The target is a bacterial pyruvate/ketoisovalerate oxidoreductase catalytic domain-containing protein, with the sequence: MPDSNGNLTSATTQVRFGGVGGQGIVLAGRLLGKAAALFDDKEAVVTQTYGPEARGGAARTDVIISDSTVDYPFVTNADVLAVLFQEAYGKFRPGLKPGGTLIFDEGLVQPGADDKAVRGVPATKIAEELGNRLAANVVILGYLVGKTGVVSRESVEEAIRATLKEKIVDLNLQALDAGIKLAQSNGSS

The starting design is a minibinder of 67 residues: QSEEKIKEYAQLLQEYEELEEDYQAMKQVYEDLEKDPNANKKQLDYLKGYMKLLLKFMKEIKEEMNQ

In silico complex, binder last:
Amino acid sequence: MPDSNGNLTSATTQVRFGGVGGQGIVLAGRLLGKAAALFDDKEAVVTQTYGPEARGGAARTDVIISDSTVDYPFVTNADVLAVLFQEAYGKFRPGLKPGGTLIFDEGLVQPGADDKAVRGVPATKIAEELGNRLAANVVILGYLVGKTGVVSRESVEEAIRATLKEKIVDLNLQALDAGIKLAQSNGSS
Amino acid sequence: QSEEKIKEYAQLLQEYEELEEDYQAMKQVYEDLEKDPNANKKQLDYLKGYMKLLLKFMKEIKEEMNQ
Repeated sequence: MPDSNGNLTSATTQVRFGGVGGQGIVLAGRLLGKAAALFDDKEAVVTQTYGPEARGGAARTDVIISDSTVDYPFVTNADVLAVLFQEAYGKFRPGLKPGGTLIFDEGLVQPGADDKAVRGVPATKIAEELGNRLAANVVILGYLVGKTGVVSRESVEEAIRATLKEKIVDLNLQALDAGIKLAQSNGSS
Repeated sequence: QSEEKIKEYAQLLQEYEELEEDYQAMKQVYEDLEKDPNANKKQLDYLKGYMKLLLKFMKEIKEEMNQ
């Protein structure tokens, strides 16, 4: 049902992060879920698939965000797919909805023919320039937030401050900012 | 205090074990890709560099645990 402004409120947004173990996709999903649930007044469920199902090294973290109740806790067809490694792109791309948002680290993922027009994110390069490639996951998270608006920037900033060790908060806020700004630039095309 | 040192040690051990899991996951992917004649060199260089970084942090944590 549309709200009083005629906007169709989306009940559920299905987000999937994909990569290899160690790239921080679990943390990215936790930050997004925490931002939604604690700081953006939404419902969120975070789940992950690791180990045997991730044969060949591809792992995933799923985040379901809803303005209302989460009735089904598993991602079936993603609205947003963010991938940080080529194998994860290959494995998880078929599960992206038609017209869904594809986000990928352009240094590590070469998109297929159907995605050639999708602009990549130099997430690892940006994170290295900020001082630590381990923050590439938060650059990707920032790009996701900037491109989709699924949660506010402020809510993710609060999730970062509430979750990460004090010593790495500033780096990750910079990574988030860089990702958001890039999404705004890329949105003009 | 002894209690705080015990908590610090346990936290360092947990951090070490998490880094080791990450390292082993990346090592497995690296070894699989290394055998692939079509492997992307950028991916191999990425994994090698990341594994070196993980090993460095694991070494630093282990030294801190041992004083």

The site combines the target's glycine-rich loops, around Gly22 and Gly57, with hydrophobic side chains, notably Phe85, Leu108 and Leu134. The binder's first helix lies against these loops and forms a salt bridge with target Lys165, while its second runs from target Phe85 to Arg133 and Leu134. All structures and binding effects described here are computed, not measured.

## Candidate 1: positions 32 and 43

With arginine in place of Asp32 and glutamate in place of Gln43, the predicted binding verdict is strongly favorable. Asp32 has no stable partner, whereas arginine forms a salt bridge with target Glu87 and a hydrogen bond to the backbone of target Gly56. Position 43 rests against target Phe85 in both versions. Arginine's reach and positive charge probably explain the gain, although the pair is not separated here. Both substitutions are carried forward.

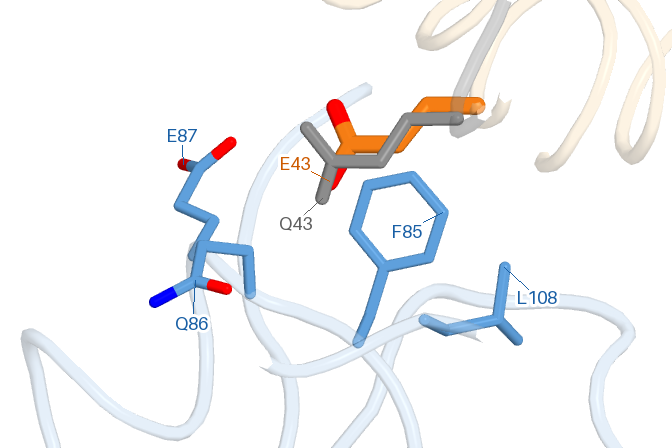
Glutamate in place of Gln43 near target Phe85, Gln86, Glu87 and Leu108, with the old side chain gray, the new one orange and target residues blue. In every panel, a dashed line is a polar contact in that particular model; the text counts only contacts that most of the models share.

## Candidate 2: positions 22 and 46

The computed effect of serine in place of Asp22 and glutamine in place of Tyr46 is severely detrimental. In the best design so far, Asp22 touches target Gly22, while Tyr46 contacts target Phe85, Leu108 and Thr124 and hydrogen bonds to Gln23 and, through backbone, Arg133. The candidate cannot be placed reliably. Losing the well-connected ring is the likelier cause, though serine may contribute.

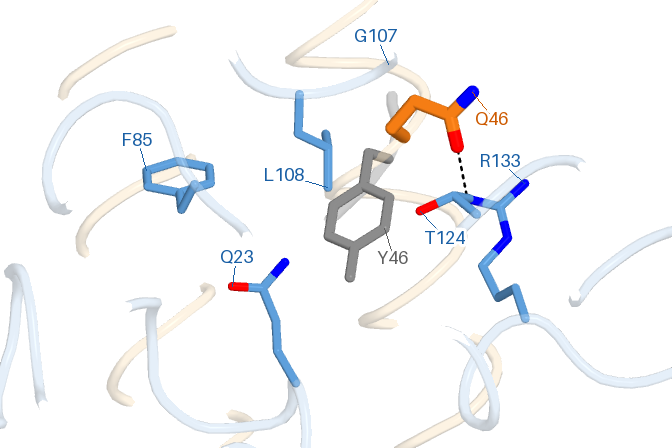
Glutamine in place of Tyr46, with target Gln23, Phe85, Leu108 and Arg133.

## Candidate 3: positions 57 and 64

For tryptophan in place of Phe57 and valine in place of Glu64, the prediction is greatly impaired binding. On the second helix, Phe57 lies against target Asn132 and Leu134, and Glu64 grazes target Lys167. No dependable binding arrangement emerges, so either the larger ring or the lost negative charge could be responsible.

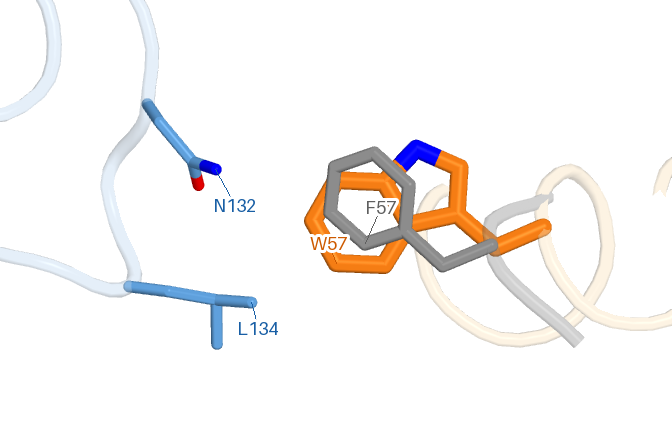
Tryptophan in place of Phe57, beside target Asn132 and Leu134.

## Candidate 4: positions 22 and 43

Introduced into the best design so far, tyrosine in place of Asp22 and phenylalanine in place of Glu43 sharply weaken predicted binding. The original residues meet target Gly22 and Phe85, respectively. Aromatic rings may crowd these surfaces, but the candidate's placement is too uncertain to show it.

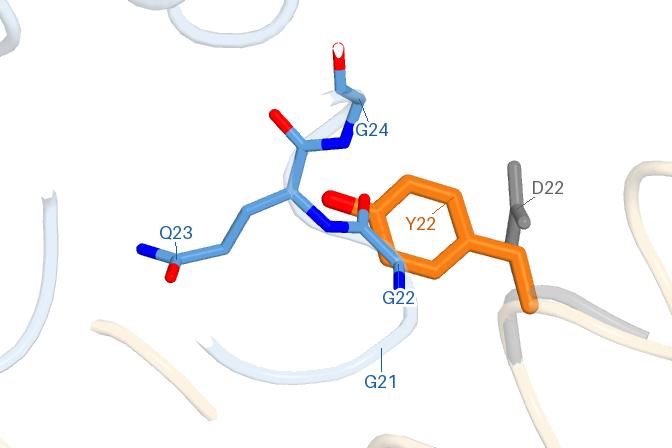
Tyrosine in place of Asp22, laid onto the earlier design's pose, near target Gly21, Gly22 and Gln23.

## Candidate 5: positions 15 and 54

With aspartate in place of Glu15 and alanine in place of Leu54, the modelled verdict is strongly unfavorable. Glu15 reaches target Lys165 from the first helix, and Leu54 covers target Leu134 from the second. Both side chains are shortened and may fall short of their partners, although no trustworthy complex is available to confirm this.

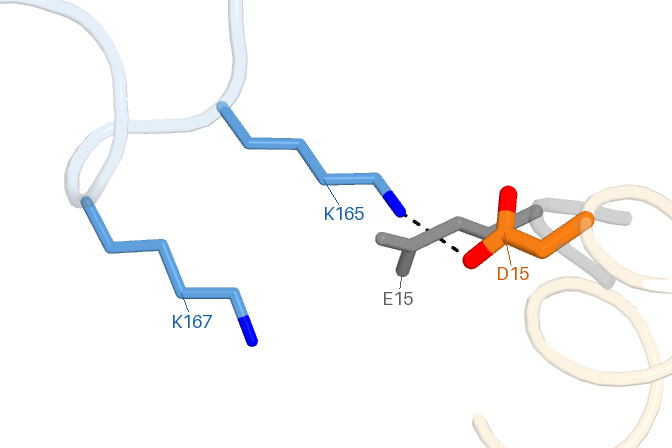
Aspartate in place of Glu15, with target Lys165 and Lys167.

## Candidate 6: positions 43 and 46

The predicted effect of valine in place of Glu43 and histidine in place of Tyr46 is highly detrimental. Valine keeps target Phe85 and adds Leu108. Histidine touches target Gly107 and Leu108 and retains the backbone hydrogen bond with Arg133, but loses Gln23, Phe85 and Thr124. Binder Arg32 and Tyr50 also lose their hydrogen bonds to the target's glycine loops, suggesting that the pair shifts the whole interface.

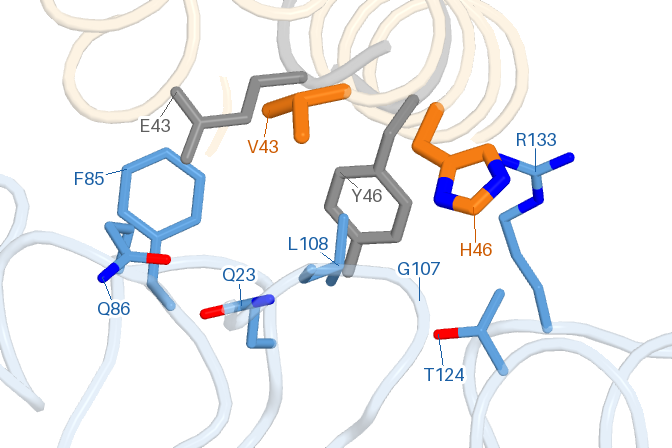
Histidine in place of Tyr46 and valine in place of Glu43, with target Gln23, Phe85, Leu108 and Arg133.

## Candidate 7: position 26

For phenylalanine in place of Met26, the prediction is much poorer binding. The flexible methionine, on the first helix, fits against target Gly22 and Gln23, whereas the candidate has no reliable placement. A rigid ring may be hard to accommodate among the side chains that surround it in this design.

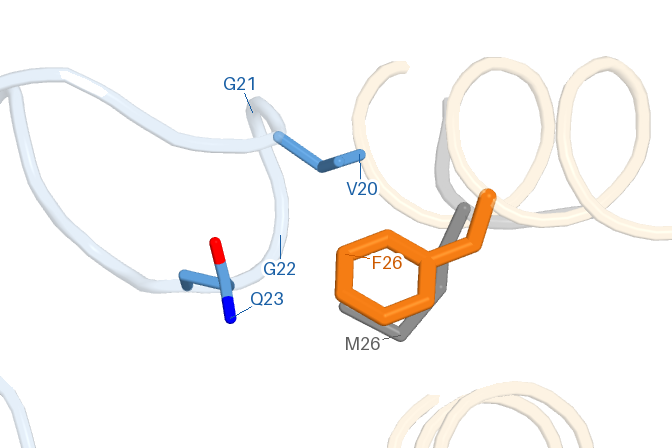
Phenylalanine in place of Met26, beside target Val20, Gly21, Gly22 and Gln23.

## Candidate 8: position 50

Introduced into the best design so far, methionine in place of Tyr50 strengthens predicted binding. Tyrosine's contact and hydrogen bond with target Gly22 disappear, but methionine stays against target Arg133 and Leu134, and binder Leu53 gains contact with Leu134. A slimmer, pliable side chain may let the second helix settle more closely, outweighing the lost bond. Met50 is carried forward.

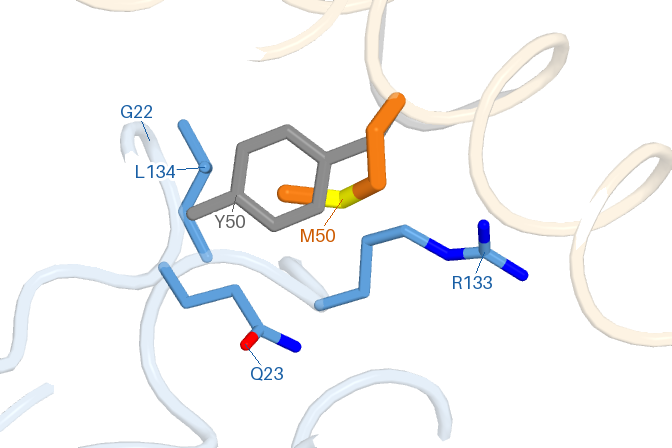
Methionine in place of Tyr50, with target Gly22, Arg133 and Leu134.

## Candidate 9: positions 15 and 32

With tyrosine in place of Glu15 and glycine in place of Arg32, the computed verdict is strongly unfavorable. The substitutions remove the charges that pair with target Lys165 and Glu87, along with arginine's hydrogen bond to target Gly56, and the binder's position becomes uncertain. Glycine may also destabilize the first helix, but these effects cannot be told apart.

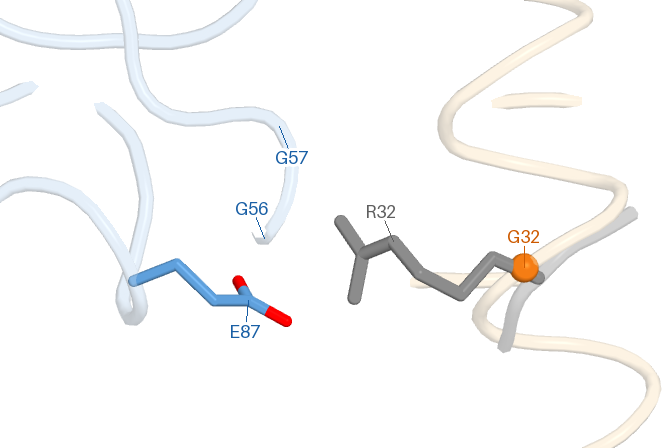
Glycine in place of Arg32, near target Gly56, Gly57 and Glu87.

## Candidate 10: position 57

The predicted effect of threonine in place of Phe57 is about neutral. Phenylalanine leans on target Leu134, which the smaller threonine only brushes. This contact apparently contributes little, perhaps because binder Met50 and Leu53 also cover that leucine. Phe57 is retained.

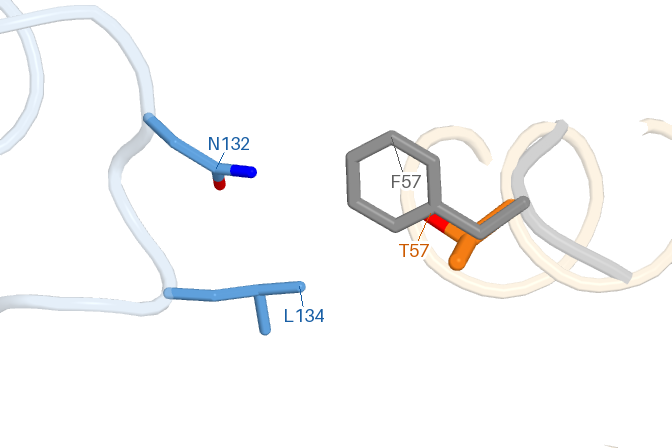
Threonine in place of Phe57, beside target Asn132 and Leu134.

## Candidate 11: position 50

For glutamate in place of Met50, the prediction is greatly impaired binding. Glutamate forms a salt bridge with target Arg133 but gives up methionine's contact with target Leu134. The ion pair probably cannot repay the lost hydrophobic contact and the cost of drawing a charge out of water.

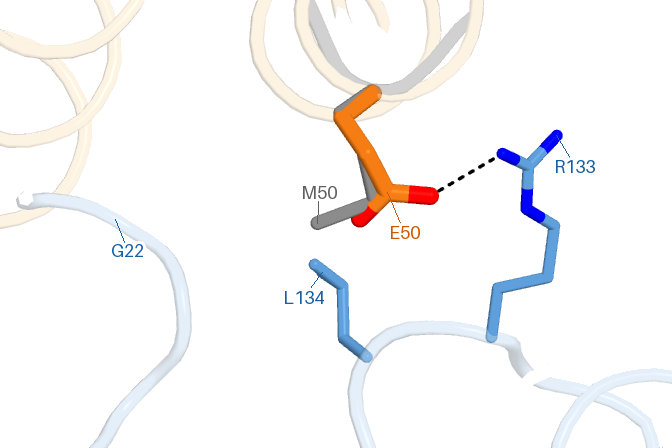
Glutamate in place of Met50, with target Gly22, Arg133 and Leu134.

## Candidate 12: position 32

Introduced into the best design so far, histidine in place of Arg32 weakens predicted binding. Shorter and mostly uncharged, histidine touches target Gly56 but makes neither the hydrogen bond to it nor the salt bridge with target Glu87. Binder Glu43 gains a hydrogen bond to the backbone of target Gln86, yet now sits near the like charge of Glu87. This single substitution supports a real contribution from arginine.

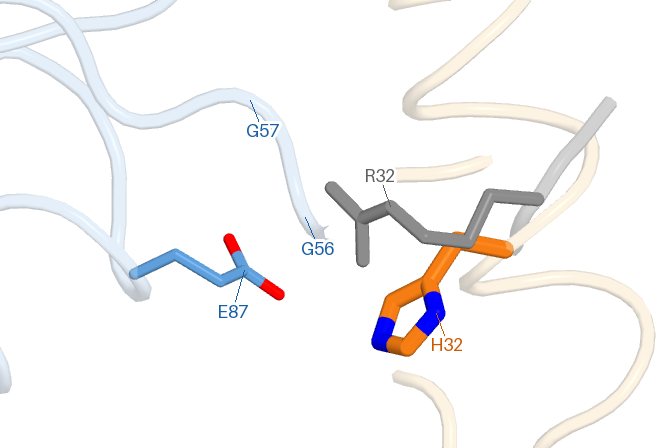
Histidine in place of Arg32, near target Gly56, Gly57 and Glu87.

## Candidate 13: positions 29 and 64

With leucine in place of Val29 and glutamine in place of Glu64, the modelled binding verdict is roughly neutral. Leucine meets the same target residues as valine, namely Val20, Gly56 and Phe85, so its extra carbon seems to add little. Position 64 has no lasting contact in either form. Neither substitution is kept.

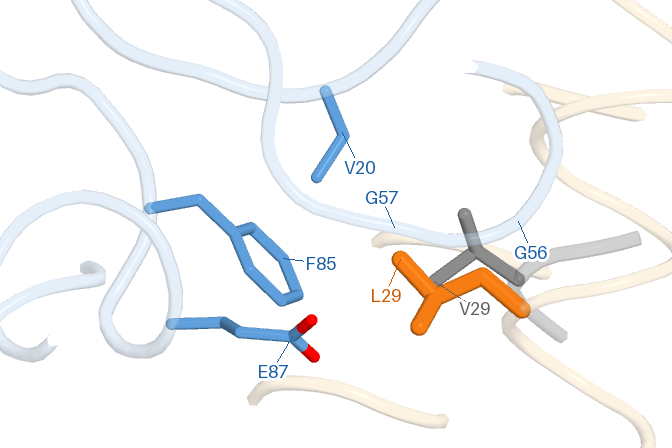
Leucine in place of Val29, among target Val20, Gly56 and Phe85.

## Candidate 14: positions 20 and 32

The computed effect of lysine in place of Glu20 and methionine in place of Arg32 is detrimental. Binder position 20 stays clear of the target. Methionine reaches target Gly56 but cannot supply arginine's polar bonds, binder Val29 loses Gly56, and binder Glu43 again approaches target Glu87. As with histidine, mere contact appears insufficient at position 32.

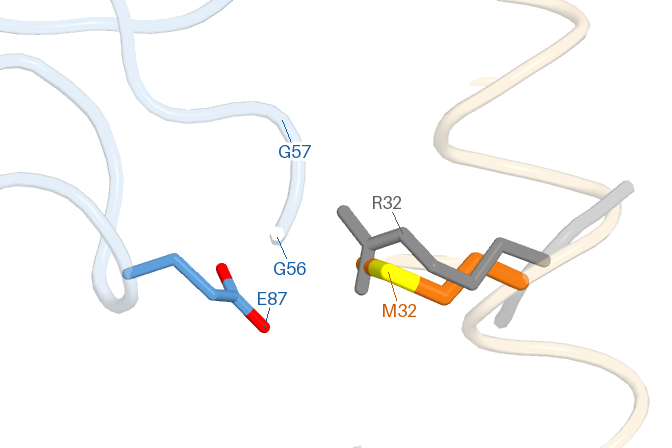
Methionine in place of Arg32, near target Gly56, Gly57 and Glu87.

## Candidate 15: positions 46 and 50

For phenylalanine in place of Tyr46 and leucine in place of Met50, the prediction is much poorer binding. Phenylalanine contacts target Gln23, Leu108, Thr124 and Arg133, with a backbone hydrogen bond to the last, but it leaves Phe85 and lacks the hydroxyl to bond with Gln23. The branched leucine keeps target Leu134 but loses Arg133. Either of these conservative substitutions could account for the decline.

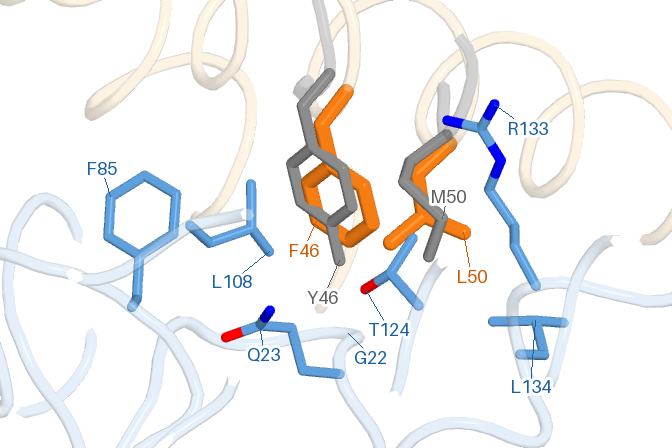
Phenylalanine in place of Tyr46 and leucine in place of Met50, with target Gln23, Phe85, Arg133 and Leu134.

## Candidate 16: positions 19 and 26

Introduced into the best design so far, tyrosine in place of Leu19 and phenylalanine in place of Met26 strengthen predicted binding. Leu19 has no stable partner, while tyrosine lightly touches target Leu134. Position 26 moves from target Gly21 and Gly22 to Gly22 and Gln23, and binder Glu15 gains a salt bridge with target Lys167.

The same phenylalanine fares badly in candidate 7, where binder Tyr50 also occupies the surface at target Gly22. Met50 may leave room for the ring, but Tyr19 could equally be responsible for the difference. Both substitutions are kept.

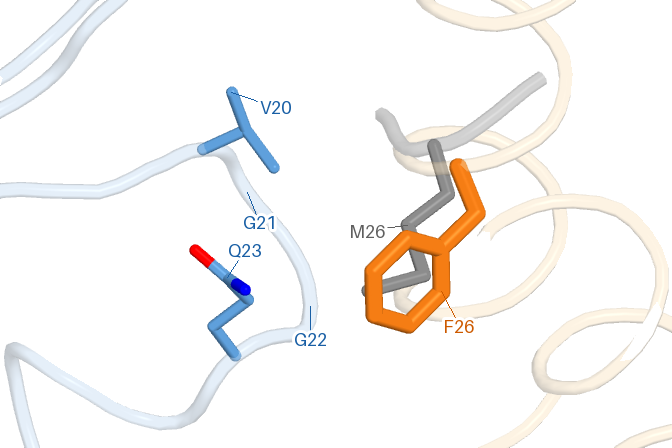
Phenylalanine in place of Met26, beside target Val20, Gly21, Gly22 and Gln23.

## The final design and the target's preferences

Candidate 16 is the best design overall: QSEEKIKEYAQLLQEYEEYEEDYQAFKQVYERLEKDPNANKKELDYLKGMMKLLLKFMKEIKEEMNQ

It differs from the start by Tyr19, Phe26, Arg32, Glu43 and Met50, and is predicted to bind far better, with a confidently modelled interface.

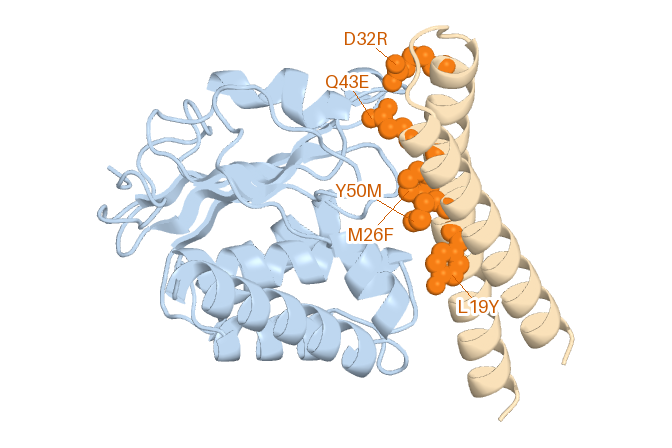
The final complex, with the target pale blue, the binder pale orange and the side chains that differ from the start as orange spheres.

On the binder's first helix, the predictions favor a long, positive side chain at position 32, able to reach both target Glu87 and the Gly56 backbone. Valine or leucine suits position 29, against target Val20 and Phe85. Phenylalanine at 26 is favored beside target Gly22 when accompanied by Tyr19 and Met50. Glu15, facing the target's lysines, and Asp22 seem worth preserving, although neither is replaced alone.

On the second helix, the predictions favor tyrosine at 46, with its ring against target Phe85 and Leu108 and its hydroxyl available to Gln23, though it too is replaced only in pairs. Position 50 calls for a flexible, nonpolar chain spanning target Arg133 and Leu134, while position 57 tolerates a smaller residue. The clearest things to avoid are an uncharged residue at 32, a negative charge at 50, and Phe26 in a design that still carries Leu19 and Tyr50.